A nanobody against HisIE, mutation by mutation

The surface this nanobody covers on HisIE, a bifunctional enzyme of histidine biosynthesis, is made of a helix, the strands beside it and a short polar loop. Hydrophobic side chains line the helix and strands, with charged ones toward either end of the helix. All the structures and outcomes described here come from computer modelling, so they are predictions that no experiment has checked.

Target sequence: MVVPVVVQDMHTKEVLIVAYANEEALLETFKRGEAVFYSTSRNELWHKGATSGDILAVIEVRVNCEQNSLLYLVQPQGQGACHTKNSDGSYRSSCYYRSINSAGELRLVQ

Starting nanobody: QVQLVESGGGLVQAGGSLRLSCAASGRTFSILYMGWFRQAPGKERESVAAISVENGKTHYADSVKGRFTISRDNSKNTVYLQMNSLKPEDTAVYYCAALSVGFSGGNILREYWGQGTQVTVSS

The predicted pose of the binder on its target:
Amino acid sequence: MVVPVVVQDMHTKEVLIVAYANEEALLETFKRGEAVFYSTSRNELWHKGATSGDILAVIEVRVNCEQNSLLYLVQPQGQGACHTKNSDGSYRSSCYYRSINSAGELRLVQ
Amino acid sequence: QVQLVESGGGLVQAGGSLRLSCAASGRTFSILYMGWFRQAPGKERESVAAISVENGKTHYADSVKGRFTISRDNSKNTVYLQMNSLKPEDTAVYYCAALSVGFSGGNILREYWGQGTQVTVSS
């Protein structure tokens, strides 16, 4: 069983990414104080930023009212939560950097 | 499953001390927090103290700050409540509790409770 995890910057309140956790991923997150997810595509634990250095320090974990989803309030420790870059070469703070407009186009939010 | 067994309760004079112990067994690897609650006759159960298993951070009720200390021995899966400067108002049944990760039954978390140990503080 996996549950969705919303990841939010504790300071800016920006939603950064959505990922998934199984029981082991959640236990490992508490153990490390850093976000650990479960990759459903790779069927393995995913320690976010372990190789890149873009660790997400987990400050608080919340559960929703029905206990079927999680919220991680995080402080990013590296270049950003998203590995994609803006045109100026800076990393995007959030993977939610595009919106869908009425013409069916993807437009940058920031 | 997690099982919790309290010990160390008893009768003590006001101003005295007691040390409660709570031993956890079963799926102890899944425990996130352990803590103590108390319930006096005719009153609602109230939180006393809690400790995070992974980082040791503690929380205390205002009524016990400076008098009670929660600690844990991770190697024995045991938490302790050192109760100093006891008052008659501390008289209650003290319950150990654990908050655990448990994905069975469609929930993420499960609560486990001990049977309770009586603490009586005479004036």

Residues are numbered sequentially along each chain, not by an antibody scheme. At the start, the binder's CDR1 and CDR2 loops meet the target helix: Arg27 forms a salt bridge with target Glu23, Phe29 rests on target Leu27, and Leu32 and Glu54 lie against target Phe30. CDR3 stretches from that helix across the strands to the loop around target Gln67. Each step mutates the current lead, the best design so far, and is judged against it.

What does Val101Tyr do in the binder's CDR3? Result: the variant is far less likely to bind, by the model. Val101 sits against Glu23, Leu26 and Leu27 on the target helix, whereas with tyrosine the complex cannot be placed reliably. A plausible inference is that the large ring overfills a space suited to a compact side chain. The starting design remains the current lead.

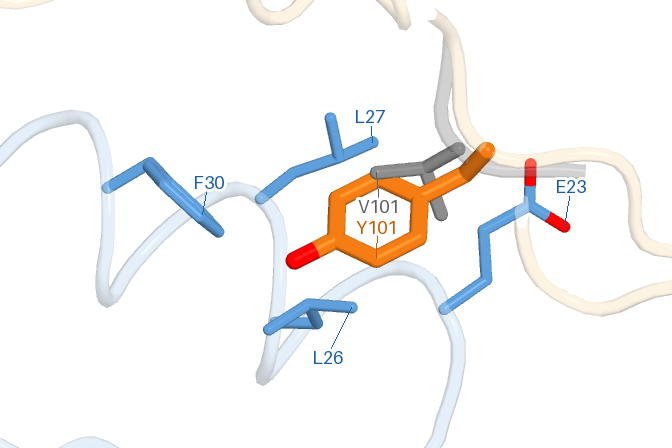
Val101Tyr laid onto the earlier design's pose near target Glu23, Leu26, Leu27 and Phe30, with the old side chain gray, the new one orange and target residues blue. These views use one predicted model apiece and draw its polar contacts as dashes; the description keeps to bonds found in a majority of the models.

How do Ile108Val and Leu109Thr fare together, further along CDR3? Result: the pair ranks far lower and is dropped. Ile108 lies among target Val3, Val63, Leu70 and loop residues Gln67 to Ser69, while Leu109 touches target Val63. Both hydrogen-bond to target Gln67 through their backbones. The variant has no dependable pose. Shortening both side chains and making one polar probably weakens a hydrophobic anchor, though the blame cannot be divided.

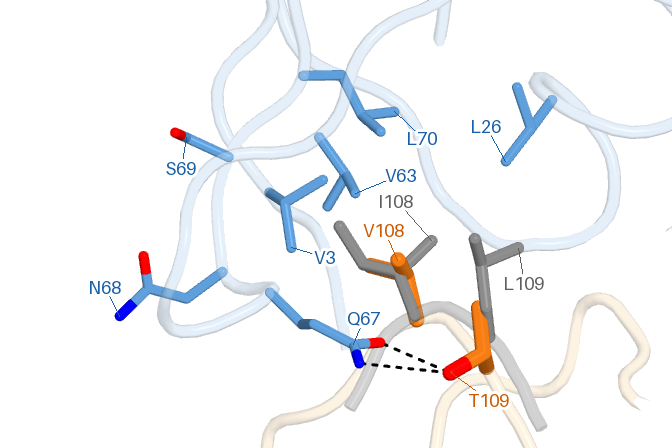
Ile108Val and Leu109Thr with target Val3, Leu26, Val63, Gln67, Asn68, Ser69 and Leu70.

What about Gly106Thr, in the same loop? Result: it is predicted to be severely damaging, and glycine stays. Gly106 only grazes target Glu66 and Gln67, yet with threonine the model finds no convincing complex. Such slight contacts do not explain the loss. Glycine can adopt backbone angles that a branched residue resists, and the loop may need that freedom.

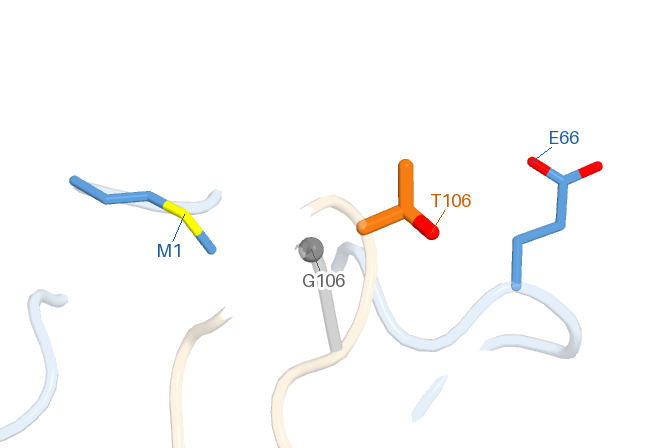
Gly106Thr with target Met1 and Glu66.

In CDR1, what follows from Leu32Trp? Result: predicted affinity is much lower, so the current lead is unchanged. The binder's Leu32 leans on the ring of target Phe30, and the tryptophan variant settles into no reliable position. Tryptophan is also hydrophobic, so its bulk and rigid shape are the likelier trouble.

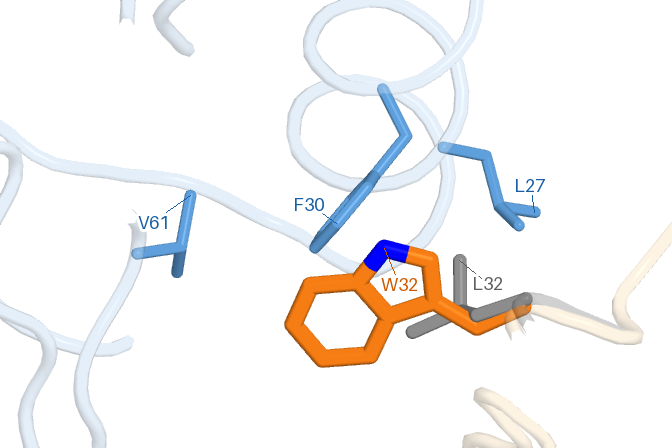
Leu32Trp laid onto the earlier design's pose, with target Leu27, Phe30 and Val61.

And Leu32Arg, combined with Phe103Ser in CDR3? Result: this design is far inferior by the score and is set aside. One mutation puts a charge where leucine meets target Phe30. The other removes a ring that spreads over target Met1, Val3, Asn22, Glu23 and Leu26. No trustworthy pose emerges, and either loss of nonpolar packing could be responsible.

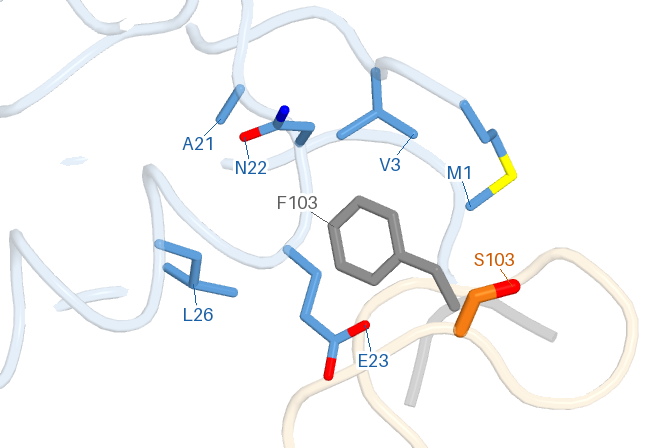
Phe103Ser with target Met1, Val3, Ala21, Asn22, Glu23 and Leu26.

How does the model treat Leu109Phe in CDR3? Result: the mutation is predicted to be advantageous, and it enters the current lead. Leucine packs only against target Val63. Phenylalanine keeps that contact and the backbone hydrogen bond to target Gln67, and also reaches target Leu26, Phe30 and Leu70. The ring appears to fill a hydrophobic hollow between helix and strands that leucine leaves partly empty.

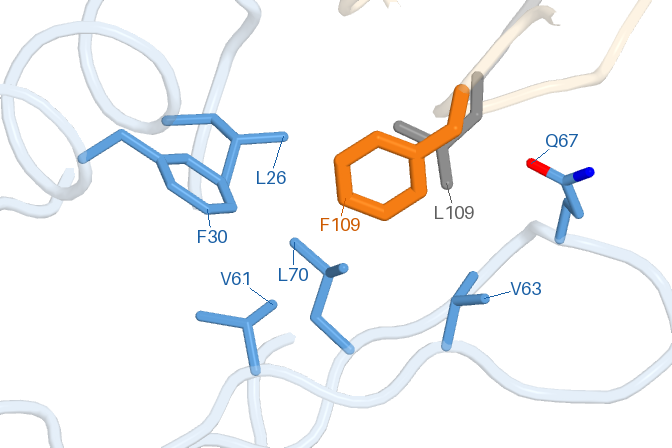
Leu109Phe with target Leu26, Phe30, Val61, Val63, Gln67 and Leu70.

What happens with Phe29Asp in CDR1 and Val101Ile in CDR3? Result: the pair is predicted to be tolerated, ranking about level, and is not carried forward. Aspartate all but loses the contact that Phe29 makes with target Leu27. Isoleucine, branched and aliphatic like valine, meets the same target Glu23, Leu26 and Leu27. Both mutations may be harmless, or a gain from one may hide a loss from the other.

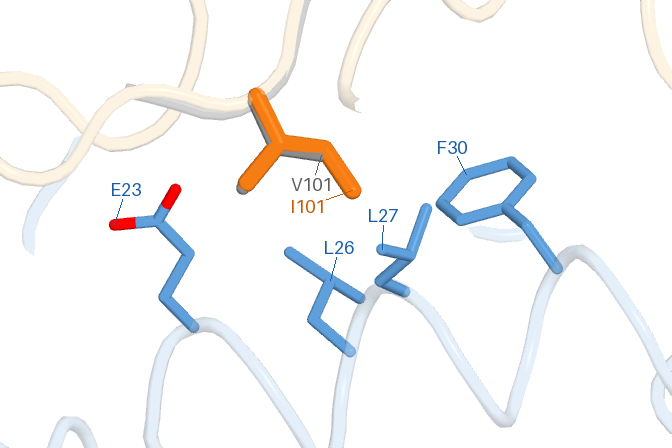
Val101Ile with target Glu23, Leu26, Leu27 and Phe30.

Where do Asn55Arg in CDR2 and Asn107Lys in CDR3 take the design? Result: it ranks higher, and both mutations join the current lead. Asn55 has no lasting contact with the target, but the longer arginine reaches the backbone of target Arg32 and forms a hydrogen bond. Exposed carbonyls at the end of a helix are natural partners for arginine. Lys107 lies against target Gln67 just as asparagine does. The new bond is an appealing explanation, but neither mutation is tested alone.

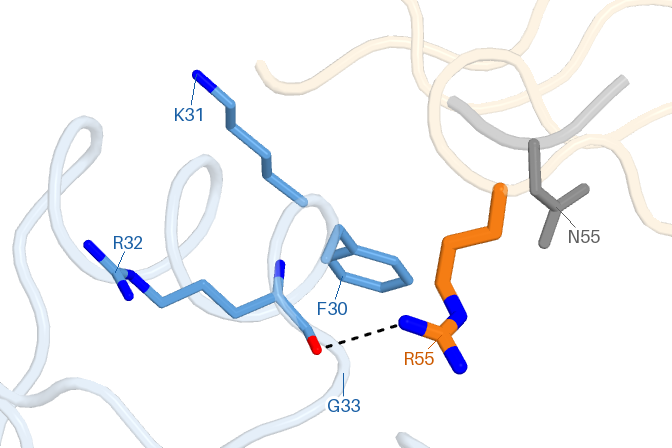
Asn55Arg with target Phe30, Lys31, Arg32 and Gly33.

What is the effect of Ser30Arg in CDR1 together with Arg55Asp in CDR2? Result: predicted affinity is lower, and neither is kept. The binder's Ser30 only brushes target Glu23 and Leu27, while arginine packs against Glu23 and forms a salt bridge with it. Meanwhile, the short, acidic Asp55 gives up the hydrogen bond to the backbone of target Arg32 and makes no stable contact. That loss may outweigh the gain, especially since binder Arg27 already pairs with Glu23 in the starting design.

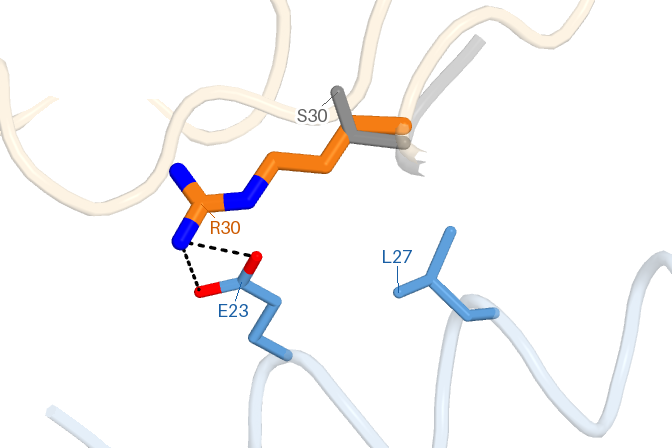
Ser30Arg with target Glu23 and Leu27.

Back in CDR3, what does Val101Pro bring? Result: the variant is inferior by the score, so valine stays. Proline touches the same target Glu23, Leu26 and Leu27, and the contacts therefore offer no explanation. Its ring restricts the backbone and removes an amide hydrogen, which might strain the loop.

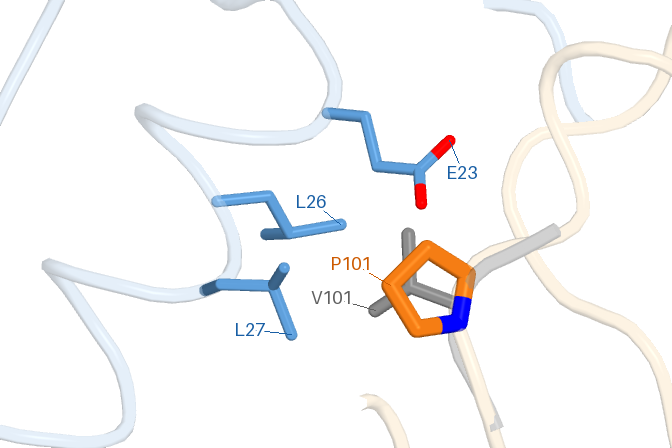
Val101Pro with target Glu23, Leu26 and Leu27.

How does Ile108Tyr fare in that loop? Result: by the model, binding becomes far less likely, and the mutation is discarded. Isoleucine nestles among target Val3, Val63, Leu70 and residues 67 to 69, with its backbone hydrogen-bonded to that of target Gln67. Tyrosine yields no reliable complex. A long, flat side chain with a polar tip probably cannot occupy this niche while keeping the backbones paired.

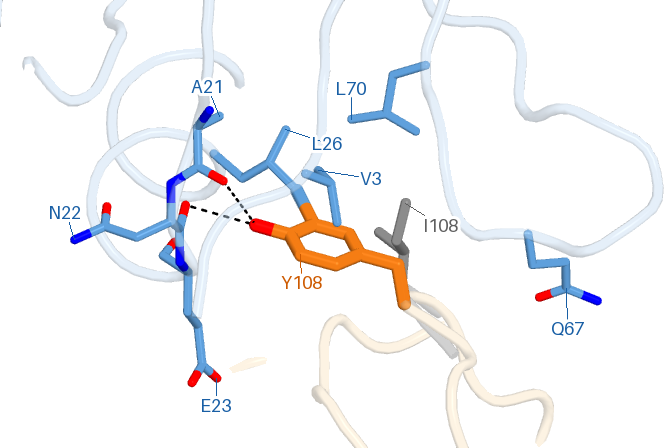
Ile108Tyr with target Val3, Ala21, Asn22, Glu23, Leu26, Gln67 and Leu70.

What if the CDR3 mutation is Val101His? Result: it ranks far lower, and the current lead stands. Histidine touches target Glu23 and gains a hydrogen bond to it, but loses valine's packing against target Leu26 and Leu27. The polar bond seems a poor exchange for covering those leucines. Taken with tyrosine, isoleucine and proline, this suggests that position 101 prefers a compact, branched aliphatic side chain.

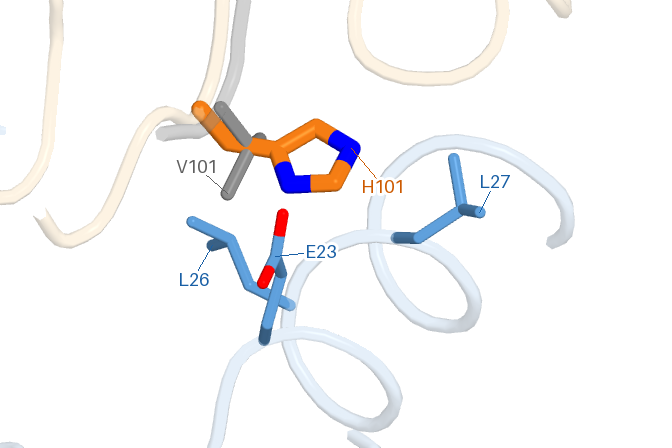
Val101His with target Glu23, Leu26 and Leu27.

What comes of Leu32Phe in CDR1 with Phe109His in CDR3? Result: the combination is predicted to be highly damaging and is left behind. Leu32 rests on target Phe30, and Phe109 on target Leu26, Phe30, Val63 and Leu70, but the variant cannot be positioned with any confidence. Histidine brings polar nitrogens into a greasy hollow, and phenylalanine at 32 may crowd the site as tryptophan seems to. Either could account for the outcome.

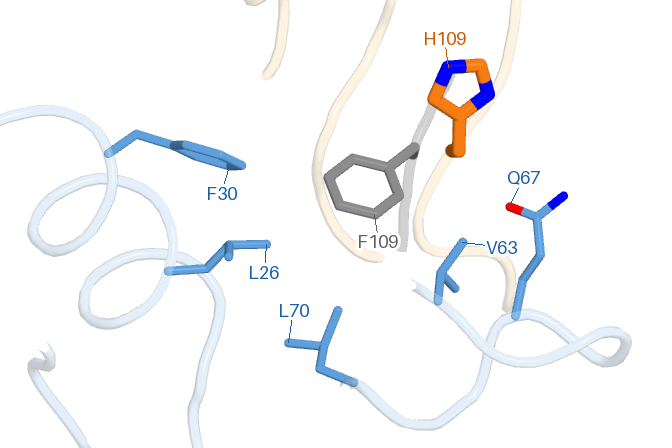
Phe109His with target Leu26, Phe30, Val63, Gln67 and Leu70.

How does Phe29Tyr compare in CDR1? Result: predicted affinity is essentially unchanged, and the current lead keeps phenylalanine. Both rings lie against target Leu27, and the added hydroxyl finds no new partner. Since the design carrying aspartate here also ranks level, position 29 looks like a forgiving edge of the interface.

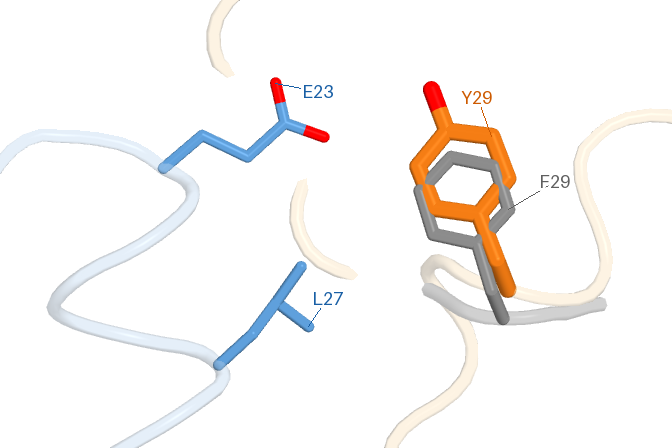
Phe29Tyr with target Glu23 and Leu27.

What do Ser52Gln and Glu54Ala do in CDR2? Result: the design is superior by the score and becomes the current lead, with both mutations. Ser52 makes no consistent contact, whereas glutamine is long enough to hydrogen-bond to the backbone of target Phe30. Glu54, which by now lies against target Lys31, passes that contact to alanine, and binder Arg55 gains packing against target Lys31 and Arg32. The new bond may help, and the smaller alanine may let the loop settle closer, but their shares cannot be separated.

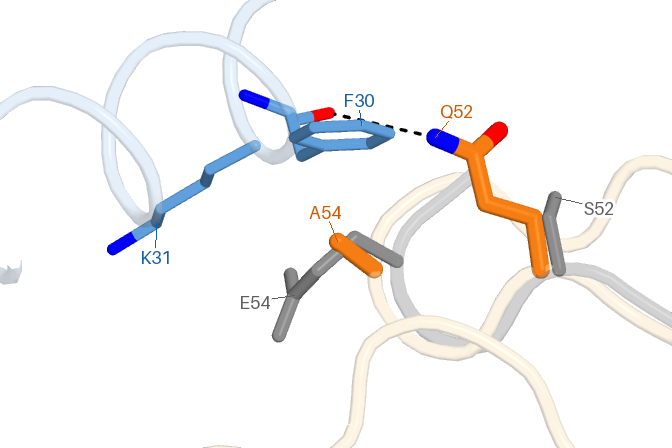
Ser52Gln and Glu54Ala with target Phe30 and Lys31.

How do Gly102Arg and Arg110His play out in CDR3? Result: the ranking stays about the same, and the pair is not adopted. Gly102 has no regular target contact and arginine merely skims target Glu23, while position 110 makes no sustained contact in either form. Elsewhere, the backbones of binder Phe103 and Ile108 gain hydrogen bonds to target Glu23 and Gln67 respectively, and binder Arg55 loses its packing on target Arg32. These shifts appear to add up to little.

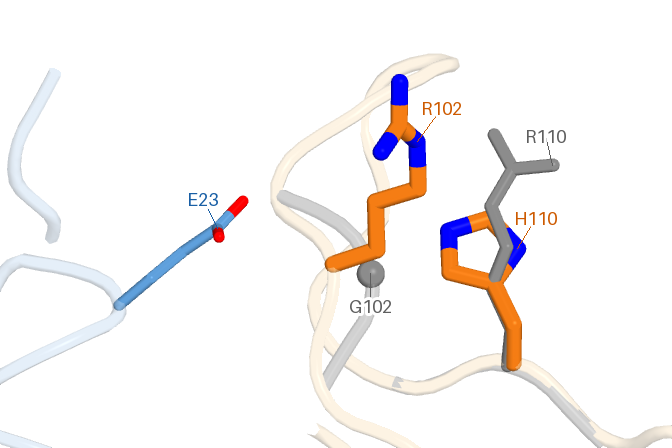
Gly102Arg and Arg110His with target Glu23.

What does Phe109Ile do in the same loop? Result: the variant is less likely to bind, by the model, so phenylalanine stays. In the current lead, the ring contacts target Leu26, Val63 and Leu70. Isoleucine loses this packing and retains only the backbone hydrogen bond to target Gln67. Neighbouring binder Ile108 picks up target Val63 and a hydrogen bond to Gln67, apparently too little to compensate. As with leucine, being hydrophobic seems insufficient without the ring's reach.

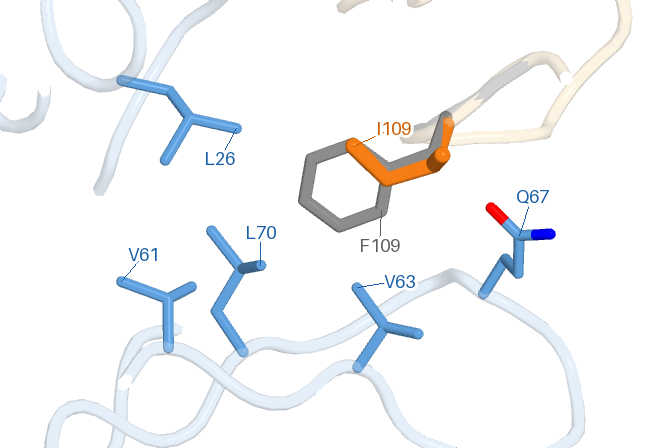
Phe109Ile with target Leu26, Val61, Val63, Gln67 and Leu70.

The best design overall carries Ser52Gln, Glu54Ala, Asn55Arg, Asn107Lys and Leu109Phe. It ranks far higher than the start, although the model is only moderately confident of its interface.

Final nanobody: QVQLVESGGGLVQAGGSLRLSCAASGRTFSILYMGWFRQAPGKERESVAAIQVARGKTHYADSVKGRFTISRDNSKNTVYLQMNSLKPEDTAVYYCAALSVGFSGGKIFREYWGQGTQVTVSS

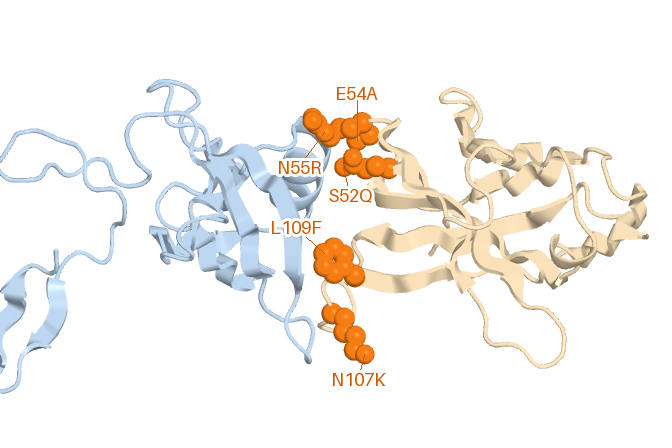
The whole final complex, with the target pale blue, the binder pale orange and side chains that differ from the start as orange spheres.

What, then, does this target want from a binder? The predictions favor a closely fitted hydrophobic core in CDR3: valine, or perhaps isoleucine, at 101 against target Leu26 and Leu27, isoleucine at 108 by target Val3 and Leu70, and phenylalanine at 109 across target Leu26, Val63 and Leu70. The backbones of 108 and 109 hydrogen-bond to target Gln67. The predictions also favor keeping Gly106, Leu32 beside target Phe30, and probably Phe103, which is changed only as part of a pair.

Around that core, they favor long hydrogen-bond donors in CDR2, glutamine at 52 and arginine at 55, reaching the target backbone at the end of the helix, with a small alanine at 54. That evidence comes from paired mutations, as does the support for Lys107. Positions 29, 102 and 110 appear more permissive. The changes to avoid, by the model, are aromatic rings at 32, 101 and 108, proline at 101, threonine at 106, smaller or polar side chains at 109, and trading hydrophobic packing for a polar bond to target Glu23.